Researcher: The target is alanine--tRNA ligase from Listeria, possibly just one domain of it.

Target sequence: MPQKIEQLQQELRDIRRENDSLQAKLASAASDDIFSSAEEIDGIKVIHKQVNAKDMASLRQFADNWKDKKIGGVLVLGAVSDEKVNLIAAVSKDAIEQNLHAGKIIKEVAALCGGNGGGKPDLAQAGGKNPDQLAAALNAVPSIVQKLK

Starting nanobody, numbered sequentially along the chain: QVQLVESGGGSVQAGGSLRLSCAASGNTFSIFSMGWFRQGPGKEREGVASIGNNLFFIYYTDSVKGRFTISQDNAKNTIYLQMNSLKPEDTAMYFCAGSRNPLLPTLRPEDYDYWGRGTQVTVSS

Backbone model:
Amino acid sequence: MPQKIEQLQQELRDIRRENDSLQAKLASAASDDIFSSAEEIDGIKVIHKQVNAKDMASLRQFADNWKDKKIGGVLVLGAVSDEKVNLIAAVSKDAIEQNLHAGKIIKEVAALCGGNGGGKPDLAQAGGKNPDQLAAALNAVPSIVQKLK
Amino acid sequence: QVQLVESGGGSVQAGGSLRLSCAASGNTFSIFSMGWFRQGPGKEREGVASIGNNLFFIYYTDSVKGRFTISQDNAKNTIYLQMNSLKPEDTAMYFCAGSRNPLLPTLRPEDYDYWGRGTQVTVSS
Repeated sequence: MPQKIEQLQQELRDIRRENDSLQAKLASAASDDIFSSAEEIDGIKVIHKQVNAKDMASLRQFADNWKDKKIGGVLVLGAVSDEKVNLIAAVSKDAIEQNLHAGKIIKEVAALCGGNGGGKPDLAQAGGKNPDQLAAALNAVPSIVQKLK
Repeated sequence: QVQLVESGGGSVQAGGSLRLSCAASGNTFSIFSMGWFRQGPGKEREGVASIGNNLFFIYYTDSVKGRFTISQDNAKNTIYLQMNSLKPEDTAMYFCAGSRNPLLPTLRPEDYDYWGRGTQVTVSS
């Protein structure tokens, strides 16, 4: 019986390792879906998407990965958690040189969700009180980018 | 062992809004993702929006992007569908569904194991 328990414990560890590897592959493929969703506005890539993030730290981590991959342009993500909205905007260096500013973008998006926010030209965060308006707020991002360029 | 109960359907004029709710009860630990589906008259059931309980990504069918918002309240085991700017073609029976599959949420009905009875949404012009 002790040898059988050790065998089962090793099999569980092996299955967990394989499961973690498969989850990582799925997460990578799903990230590519977000990146490929970009639309071009006057030659600037704009990503505007709702994601299922529990907190601002998760949104920040995704924005940092987007910046590290040097995809370029503008990223705006929104998430609903506990009946509130968390928002993040990131703007690449090239897009900042075209007069775009993450803080200005996120402030306008947050206002549509009953909130406020701000930040630096390359990264900004905001909250909102009206999750029912998130779809419309994210849909407005291309027009906001066009207006603020 | 799992029950899904939809509410919030009704009739509204084009341009109006409705909020659907789906409360899950029973063995909810077996549910990895949930979604909203709809079936219009003479049509096949189609995916509208889906969300995974611990997954980062949310999916919408193209015809509802920018108008519909899926969300969840984990403390209540409830998902919602906020439907804004409704159109007559949104008229359908709306179903809540749950999946035991730990894979990414999908918009394919065959990937879902648990189904509610549906709530009718009617949009008049």

All structures and outcomes here come from computational prediction, not from measurement.

What does Phe57→Asp in the binder's CDR2 do?

Modeller: The mutant is predicted to bind far worse, so the starting design remains the parent. Phe57 rests on the target's helical Ala30 and Ile34, and with aspartate no reliable complex emerges. Burying a charge against those nonpolar side chains is probably costly.

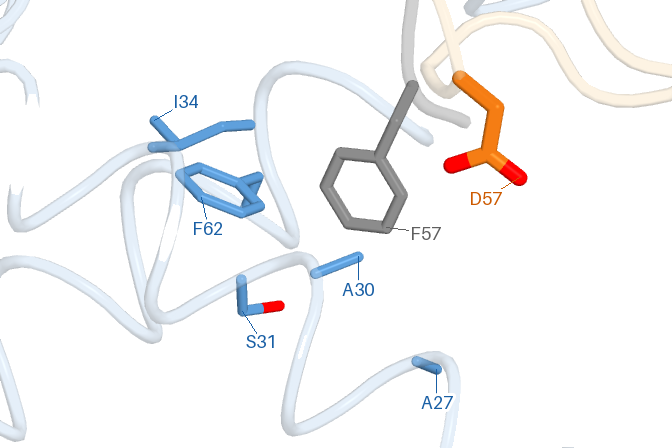
Phe57→Asp laid onto the parent's pose near target Ala30 and Ile34, with the old side chain gray, the new one orange and target residues blue. Each close-up shows one of several predicted models, with close polar atoms joined by dashes; only those that persist from model to model count as bonds in the text.

Researcher: And Phe56→Trp, next door?

Modeller: Computed binding goes down, and the mutation is dropped. Phe56 lies against target Ile34, Val51 and Phe62, while its backbone hydrogen-bonds to the backbone of target Asn52. Tryptophan keeps that bond and Phe62, but trades Ile34 and Val51 for Ser58. The larger ring may not seat as well.

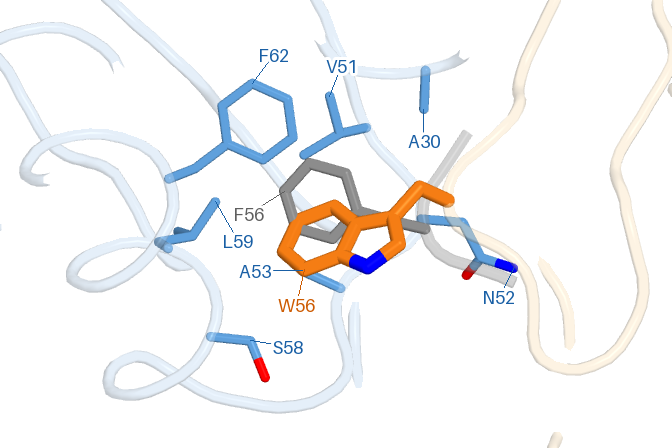
Phe56→Trp with target Val51, Asn52, Ser58 and Phe62.

Researcher: What about Ile58→Tyr, also in CDR2?

Modeller: Predicted binding is sharply reduced, so isoleucine stays. It nestles against target Gln50, Val51 and Asn52, where a strand runs into a loop. The tyrosine mutant cannot be placed with confidence, perhaps because its long, rigid side chain does not fit there.

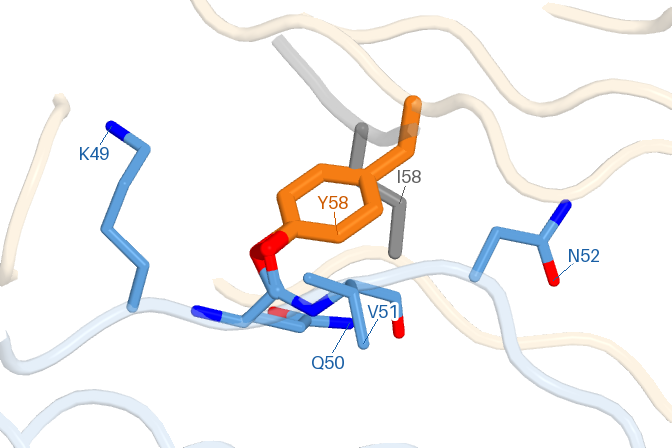
Ile58→Tyr with target Lys49, Gln50, Val51 and Asn52.

Researcher: How does Phe56→Tyr fare?

Modeller: It is predicted to bind better and becomes the parent. The ring keeps target Phe62 and the backbone bond to Asn52, but leaves Ile34 and Val51 for the helical Leu26, Ala27 and Ala30. Binder Ile58 also gains a hydrogen bond with target Lys49 involving the backbone, and binder Tyr59 meets target Asp33. The benefit may come from this resettling of the loop as a whole.

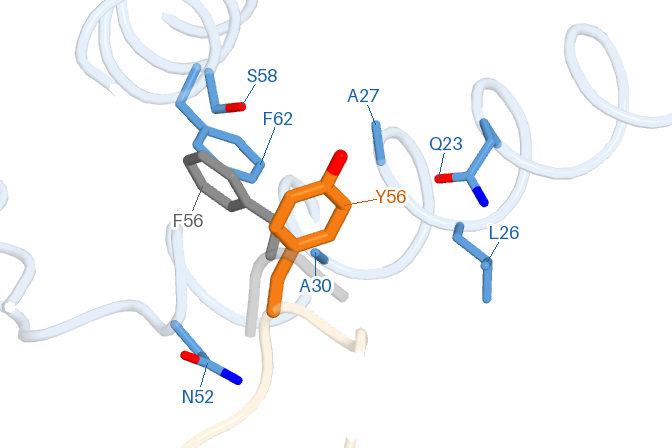
Phe56→Tyr with target Leu26, Ala27, Ala30 and Phe62.

Researcher: What happens with Tyr59→Lys in the same loop?

Modeller: The modelled interaction gets much weaker, and the parent is kept. Tyr59 both leans on target Asp33 and hydrogen-bonds to it. Lysine, despite its complementary charge, hardly reaches that residue, and the bond from binder Ile58 to target Lys49 disappears. The ring seems to provide support that a flexible chain cannot.

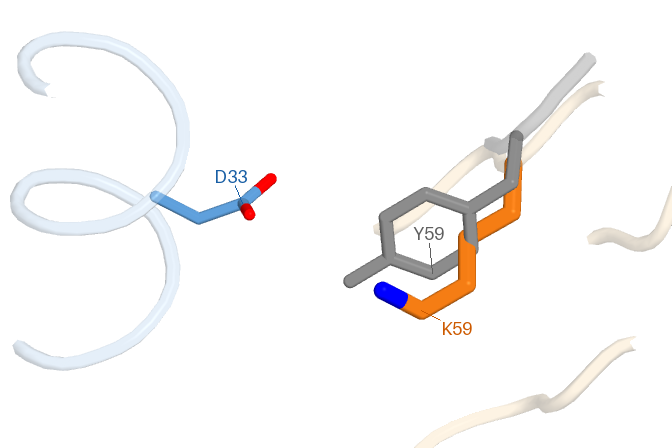
Tyr59→Lys with target Asp33.

Researcher: And Tyr56→Ile?

Modeller: Computed binding falls, so tyrosine stays. Isoleucine retains target Ala30, Phe62 and the Asn52 backbone bond and picks up Val51, but loses Leu26 and Ala27. Binder Gln72 also gives up its hydrogen bond to target Asn52. A short, branched side chain probably covers this surface less well than a flat ring.

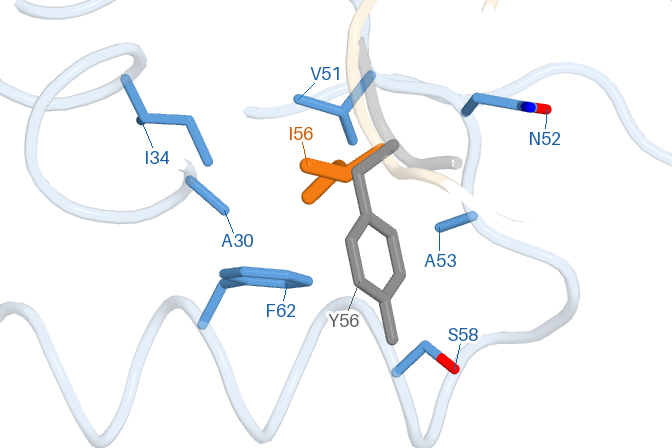
Tyr56→Ile with target Ala30, Val51, Asn52 and Phe62.

Researcher: What does Ile58→Gln do?

Modeller: This mutant is predicted to bind far worse and is set aside. Isoleucine sits against target Gln50 through Asn52 and bonds to Lys49, whereas glutamine yields no dependable binding arrangement. A flexible, polar side chain is likely a poor substitute for compact hydrophobic packing.

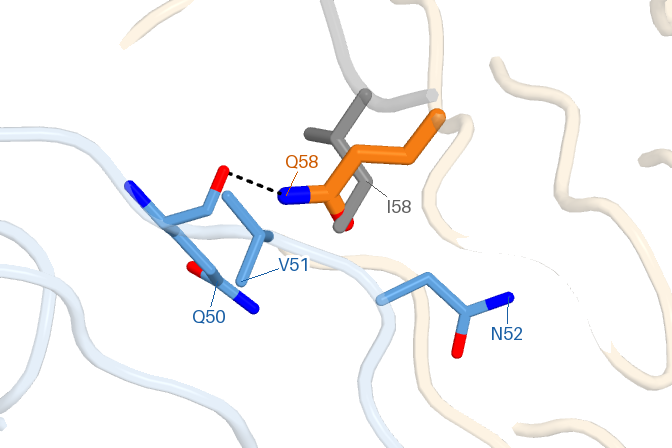
Ile58→Gln with target Gln50, Val51 and Asn52.

Researcher: How about Gly52→Thr in the binder's CDR2?

Modeller: Predicted binding is reduced, and glycine is retained. Both residues make a backbone hydrogen bond to the target's Asn52, and binder Tyr56 even adds contact with target Ala53. The contacts don't explain the loss, though a branched side chain might strain the loop.

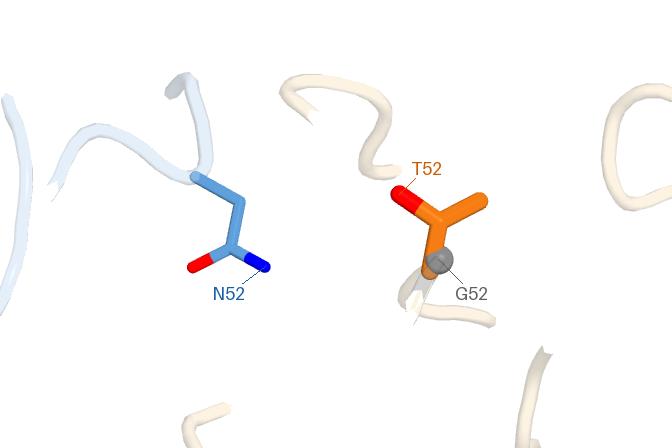
Binder Gly52→Thr with target Asn52.

Researcher: And Phe57→Leu?

Modeller: The modelled interaction gets stronger, making this the new parent. Phenylalanine by now rests on target Ala29, Ala30 and Asp33. Leucine keeps the latter two and exchanges Ala29 for Ile34, while binder Tyr56 gains target Ala53. A smaller hydrophobic side chain may fit this helical surface more closely.

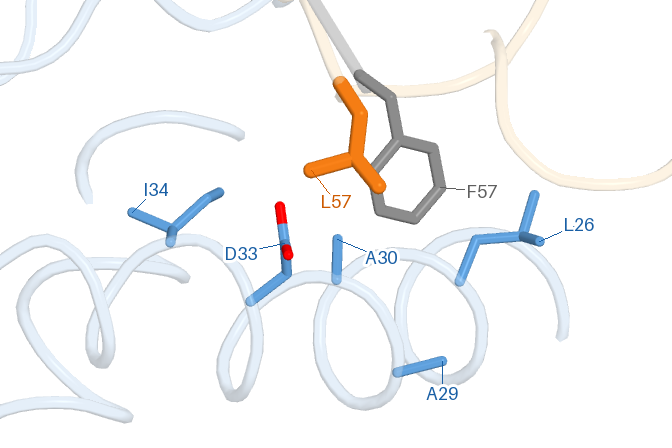
Phe57→Leu with target Ala29, Ala30, Asp33 and Ile34.

Researcher: What about Ser33→Val in the binder's CDR1?

Modeller: Predicted binding is essentially unchanged, so the mutation is not carried forward. Neither serine nor valine has a lasting contact with the target, which fits the lack of effect.

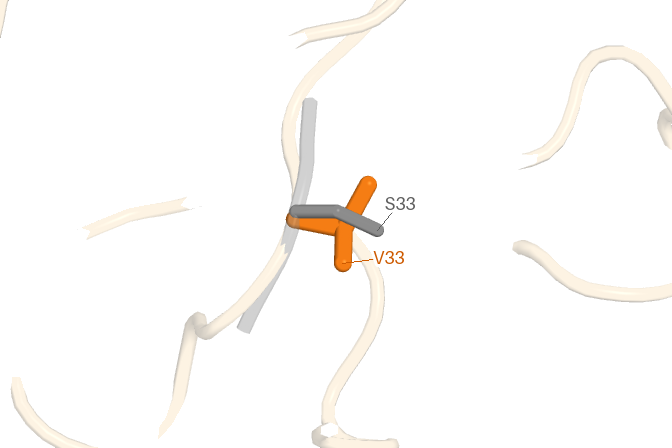
Ser33→Val, with no target residue close enough to be drawn.

Researcher: How does Tyr56→Asn fare?

Modeller: Computed binding drops steeply, and the parent stands. Tyrosine now hydrogen-bonds to target Gln23 and covers Leu26, Ala27, Ala30, Ala53 and Phe62. Asparagine touches only Asn52 and Phe62, though the backbone bond survives. Binder Leu55 gains target Leu26 but loses its own bond to Asn52. The small amide apparently leaves much of the nonpolar patch uncovered.

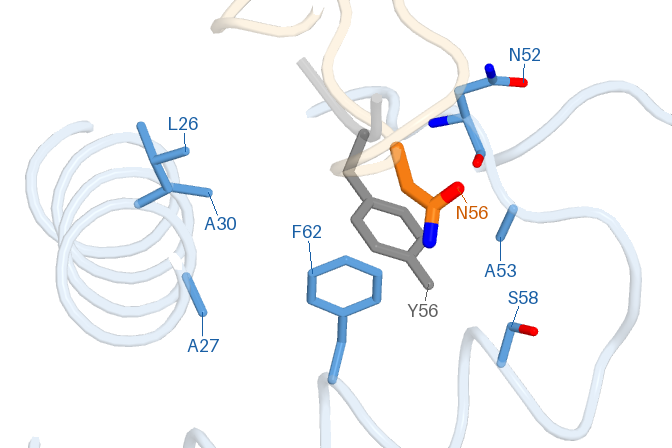
Tyr56→Asn with target Leu26, Ala27, Ala30, Asn52 and Phe62.

Researcher: What does Leu104→Arg in the binder's CDR3 do?

Modeller: Predicted binding is improved, and this mutant becomes the parent. Leucine makes no persistent contact with the target, while arginine forms a salt bridge with target Asp33. Its length and positive charge plausibly let CDR3 join the interface beside binder Leu57 and Tyr59, which meet the same aspartate.

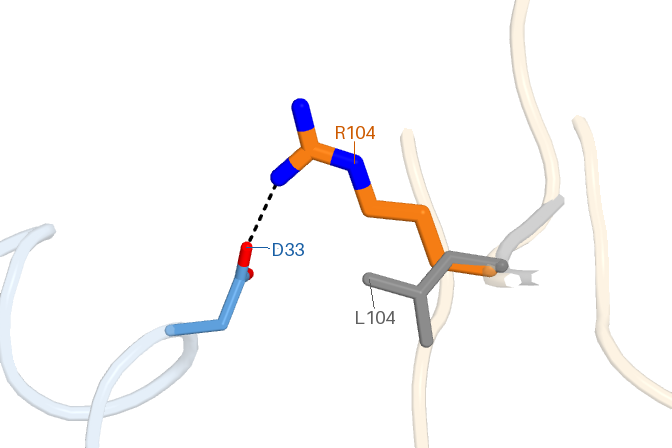
Leu104→Arg with target Asp33.

Researcher: And Ile58→Tyr on this parent?

Modeller: It is again predicted to bind far worse and is discarded. Isoleucine still holds target Lys49 through Asn52, while tyrosine leaves the complex without a trustworthy placement. The changes made elsewhere do not seem to create room for a ring.

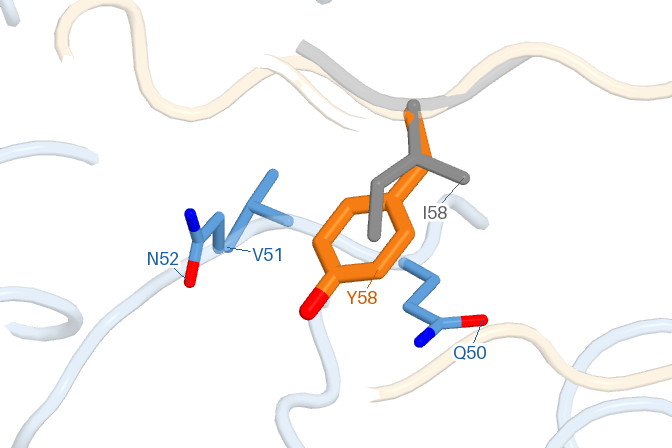
Ile58→Tyr with target Gln50, Val51 and Asn52.

Researcher: What about Tyr56→Asn with Arg104 present?

Modeller: The modelled interaction weakens, though less drastically than before, and tyrosine stays. Asparagine holds on to target Asn52 alone, losing the Gln23 bond and the ring's other contacts, now including Ser58. Binder Leu55 picks up target Ala30. The Arg104 salt bridge might cushion the loss, but that is an inference.

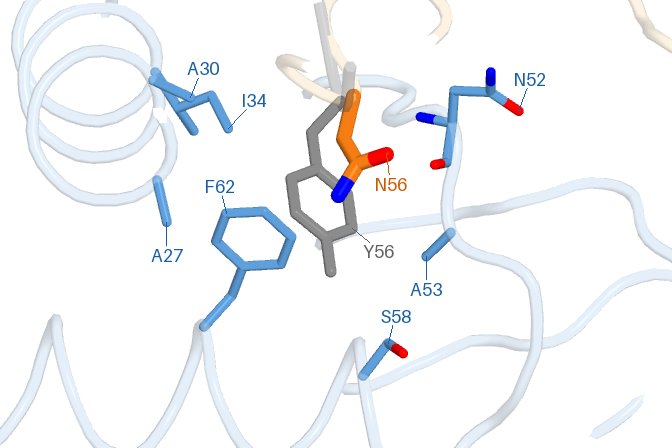
Tyr56→Asn with target Ala27, Ala30, Asn52, Ser58 and Phe62.

Researcher: And Tyr56→Phe?

Modeller: Computed binding stays about level, so the parent keeps tyrosine. Phenylalanine loses the hydrogen bond to target Gln23 and the contact with Ser58, but retains Leu26, Ala27, Ala30, Ala53, Phe62 and the Asn52 backbone bond. Unlike in the starting design, it occupies the same patch as tyrosine. That suggests the ring's placement matters more than the hydroxyl.

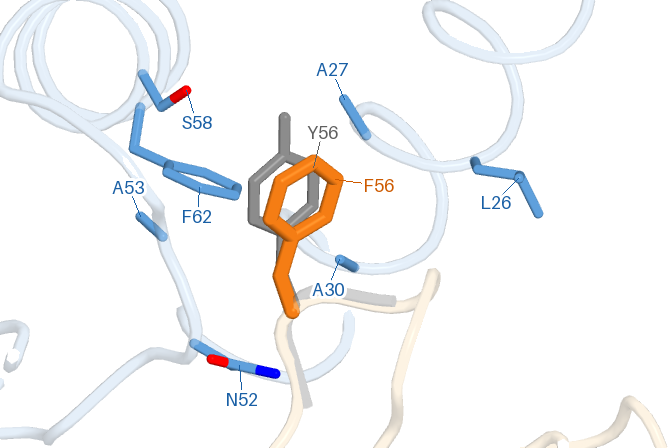
Tyr56→Phe with target Leu26, Ala27, Ala30, Ala53 and Phe62.

Researcher: What happens with Ile51→Phe in the binder's CDR2?

Modeller: The mutant is predicted to bind worse and is not kept. Isoleucine presses against target Asn52, which phenylalanine only grazes, and binder Tyr59 stops resting on target Asp33. The bulkier ring may nudge the loop out of position.

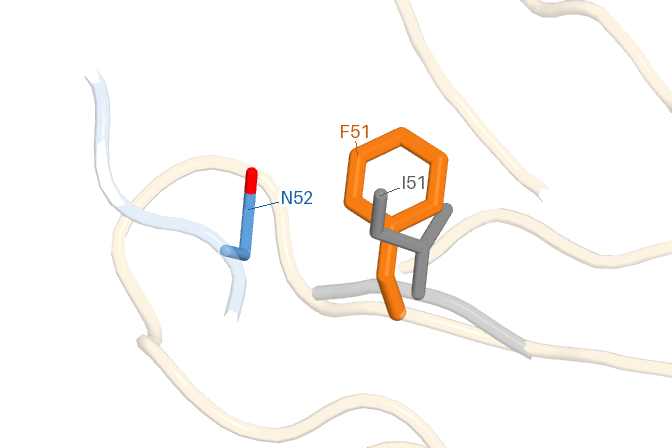
Ile51→Phe with target Asn52.

Researcher: How about Ile58→Leu?

Modeller: Computed binding goes down, so isoleucine remains. Leucine still lies against target Gln50, Val51 and Asn52, but the bond to Lys49 is lost, as is a hydrogen bond from binder Asn74 to target Asp82. The two side chains are isomers, so shape probably matters: isoleucine's branch next to the backbone favors an extended, strand-like conformation.

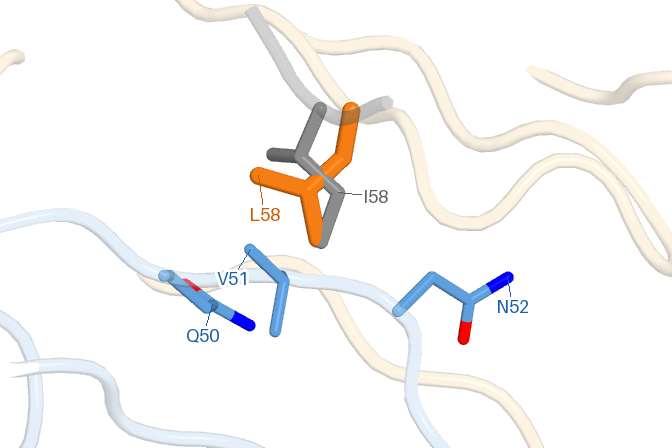
Ile58→Leu with target Gln50, Val51 and Asn52.

Researcher: Which design is best overall?

Modeller: The one carrying Phe56→Tyr, Phe57→Leu and Leu104→Arg. It is predicted to bind far better than the starting nanobody, with a confidently modelled interface.

Its sequence is: QVQLVESGGGSVQAGGSLRLSCAASGNTFSIFSMGWFRQGPGKEREGVASIGNNLYLIYYTDSVKGRFTISQDNAKNTIYLQMNSLKPEDTAMYFCAGSRNPLRPTLRPEDYDYWGRGTQVTVSS

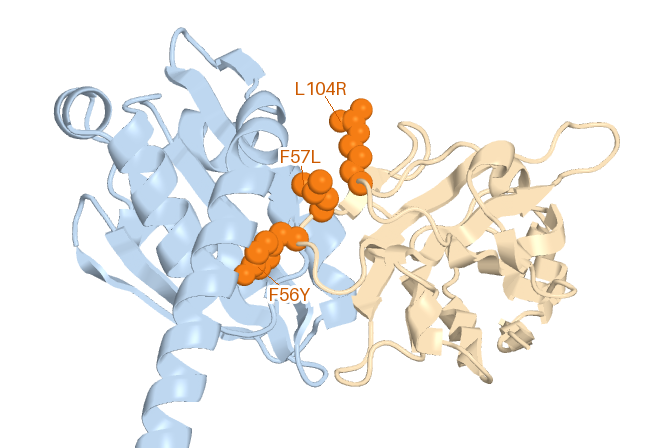
The whole final complex, with the target pale blue, the binder pale orange and the side chains that differ from the start as orange spheres.

Researcher: What does this target want from a binder?

Modeller: The predictions favor a closely fitted CDR2. Binder position 56 wants tyrosine, or phenylalanine in the final setting, spread over target Leu26, Ala27, Ala30, Ala53 and Phe62, with its backbone bonded to Asn52. Position 57 prefers leucine against target Ala30, Asp33 and Ile34. Position 58 is especially demanding, with isoleucine beating every replacement tried along target Lys49 to Asn52. Binder Ile51 and Gly52 are best kept beside target Asn52, and target Asp33 is well served by binder Tyr59 together with Arg104.

The binder's framework contributes too, although no mutant tests it. Tyr60 and Ile70 bond to target Gln50, Gln72 to Asn52 and Asn74 to Asp82, while Arg19 forms salt bridges with target Glu83 and Asp132.

The predictions argue against tryptophan, isoleucine or asparagine at binder position 56, aspartate at 57, tyrosine, glutamine or even leucine at 58, lysine at 59, and added bulk at 51 or 52.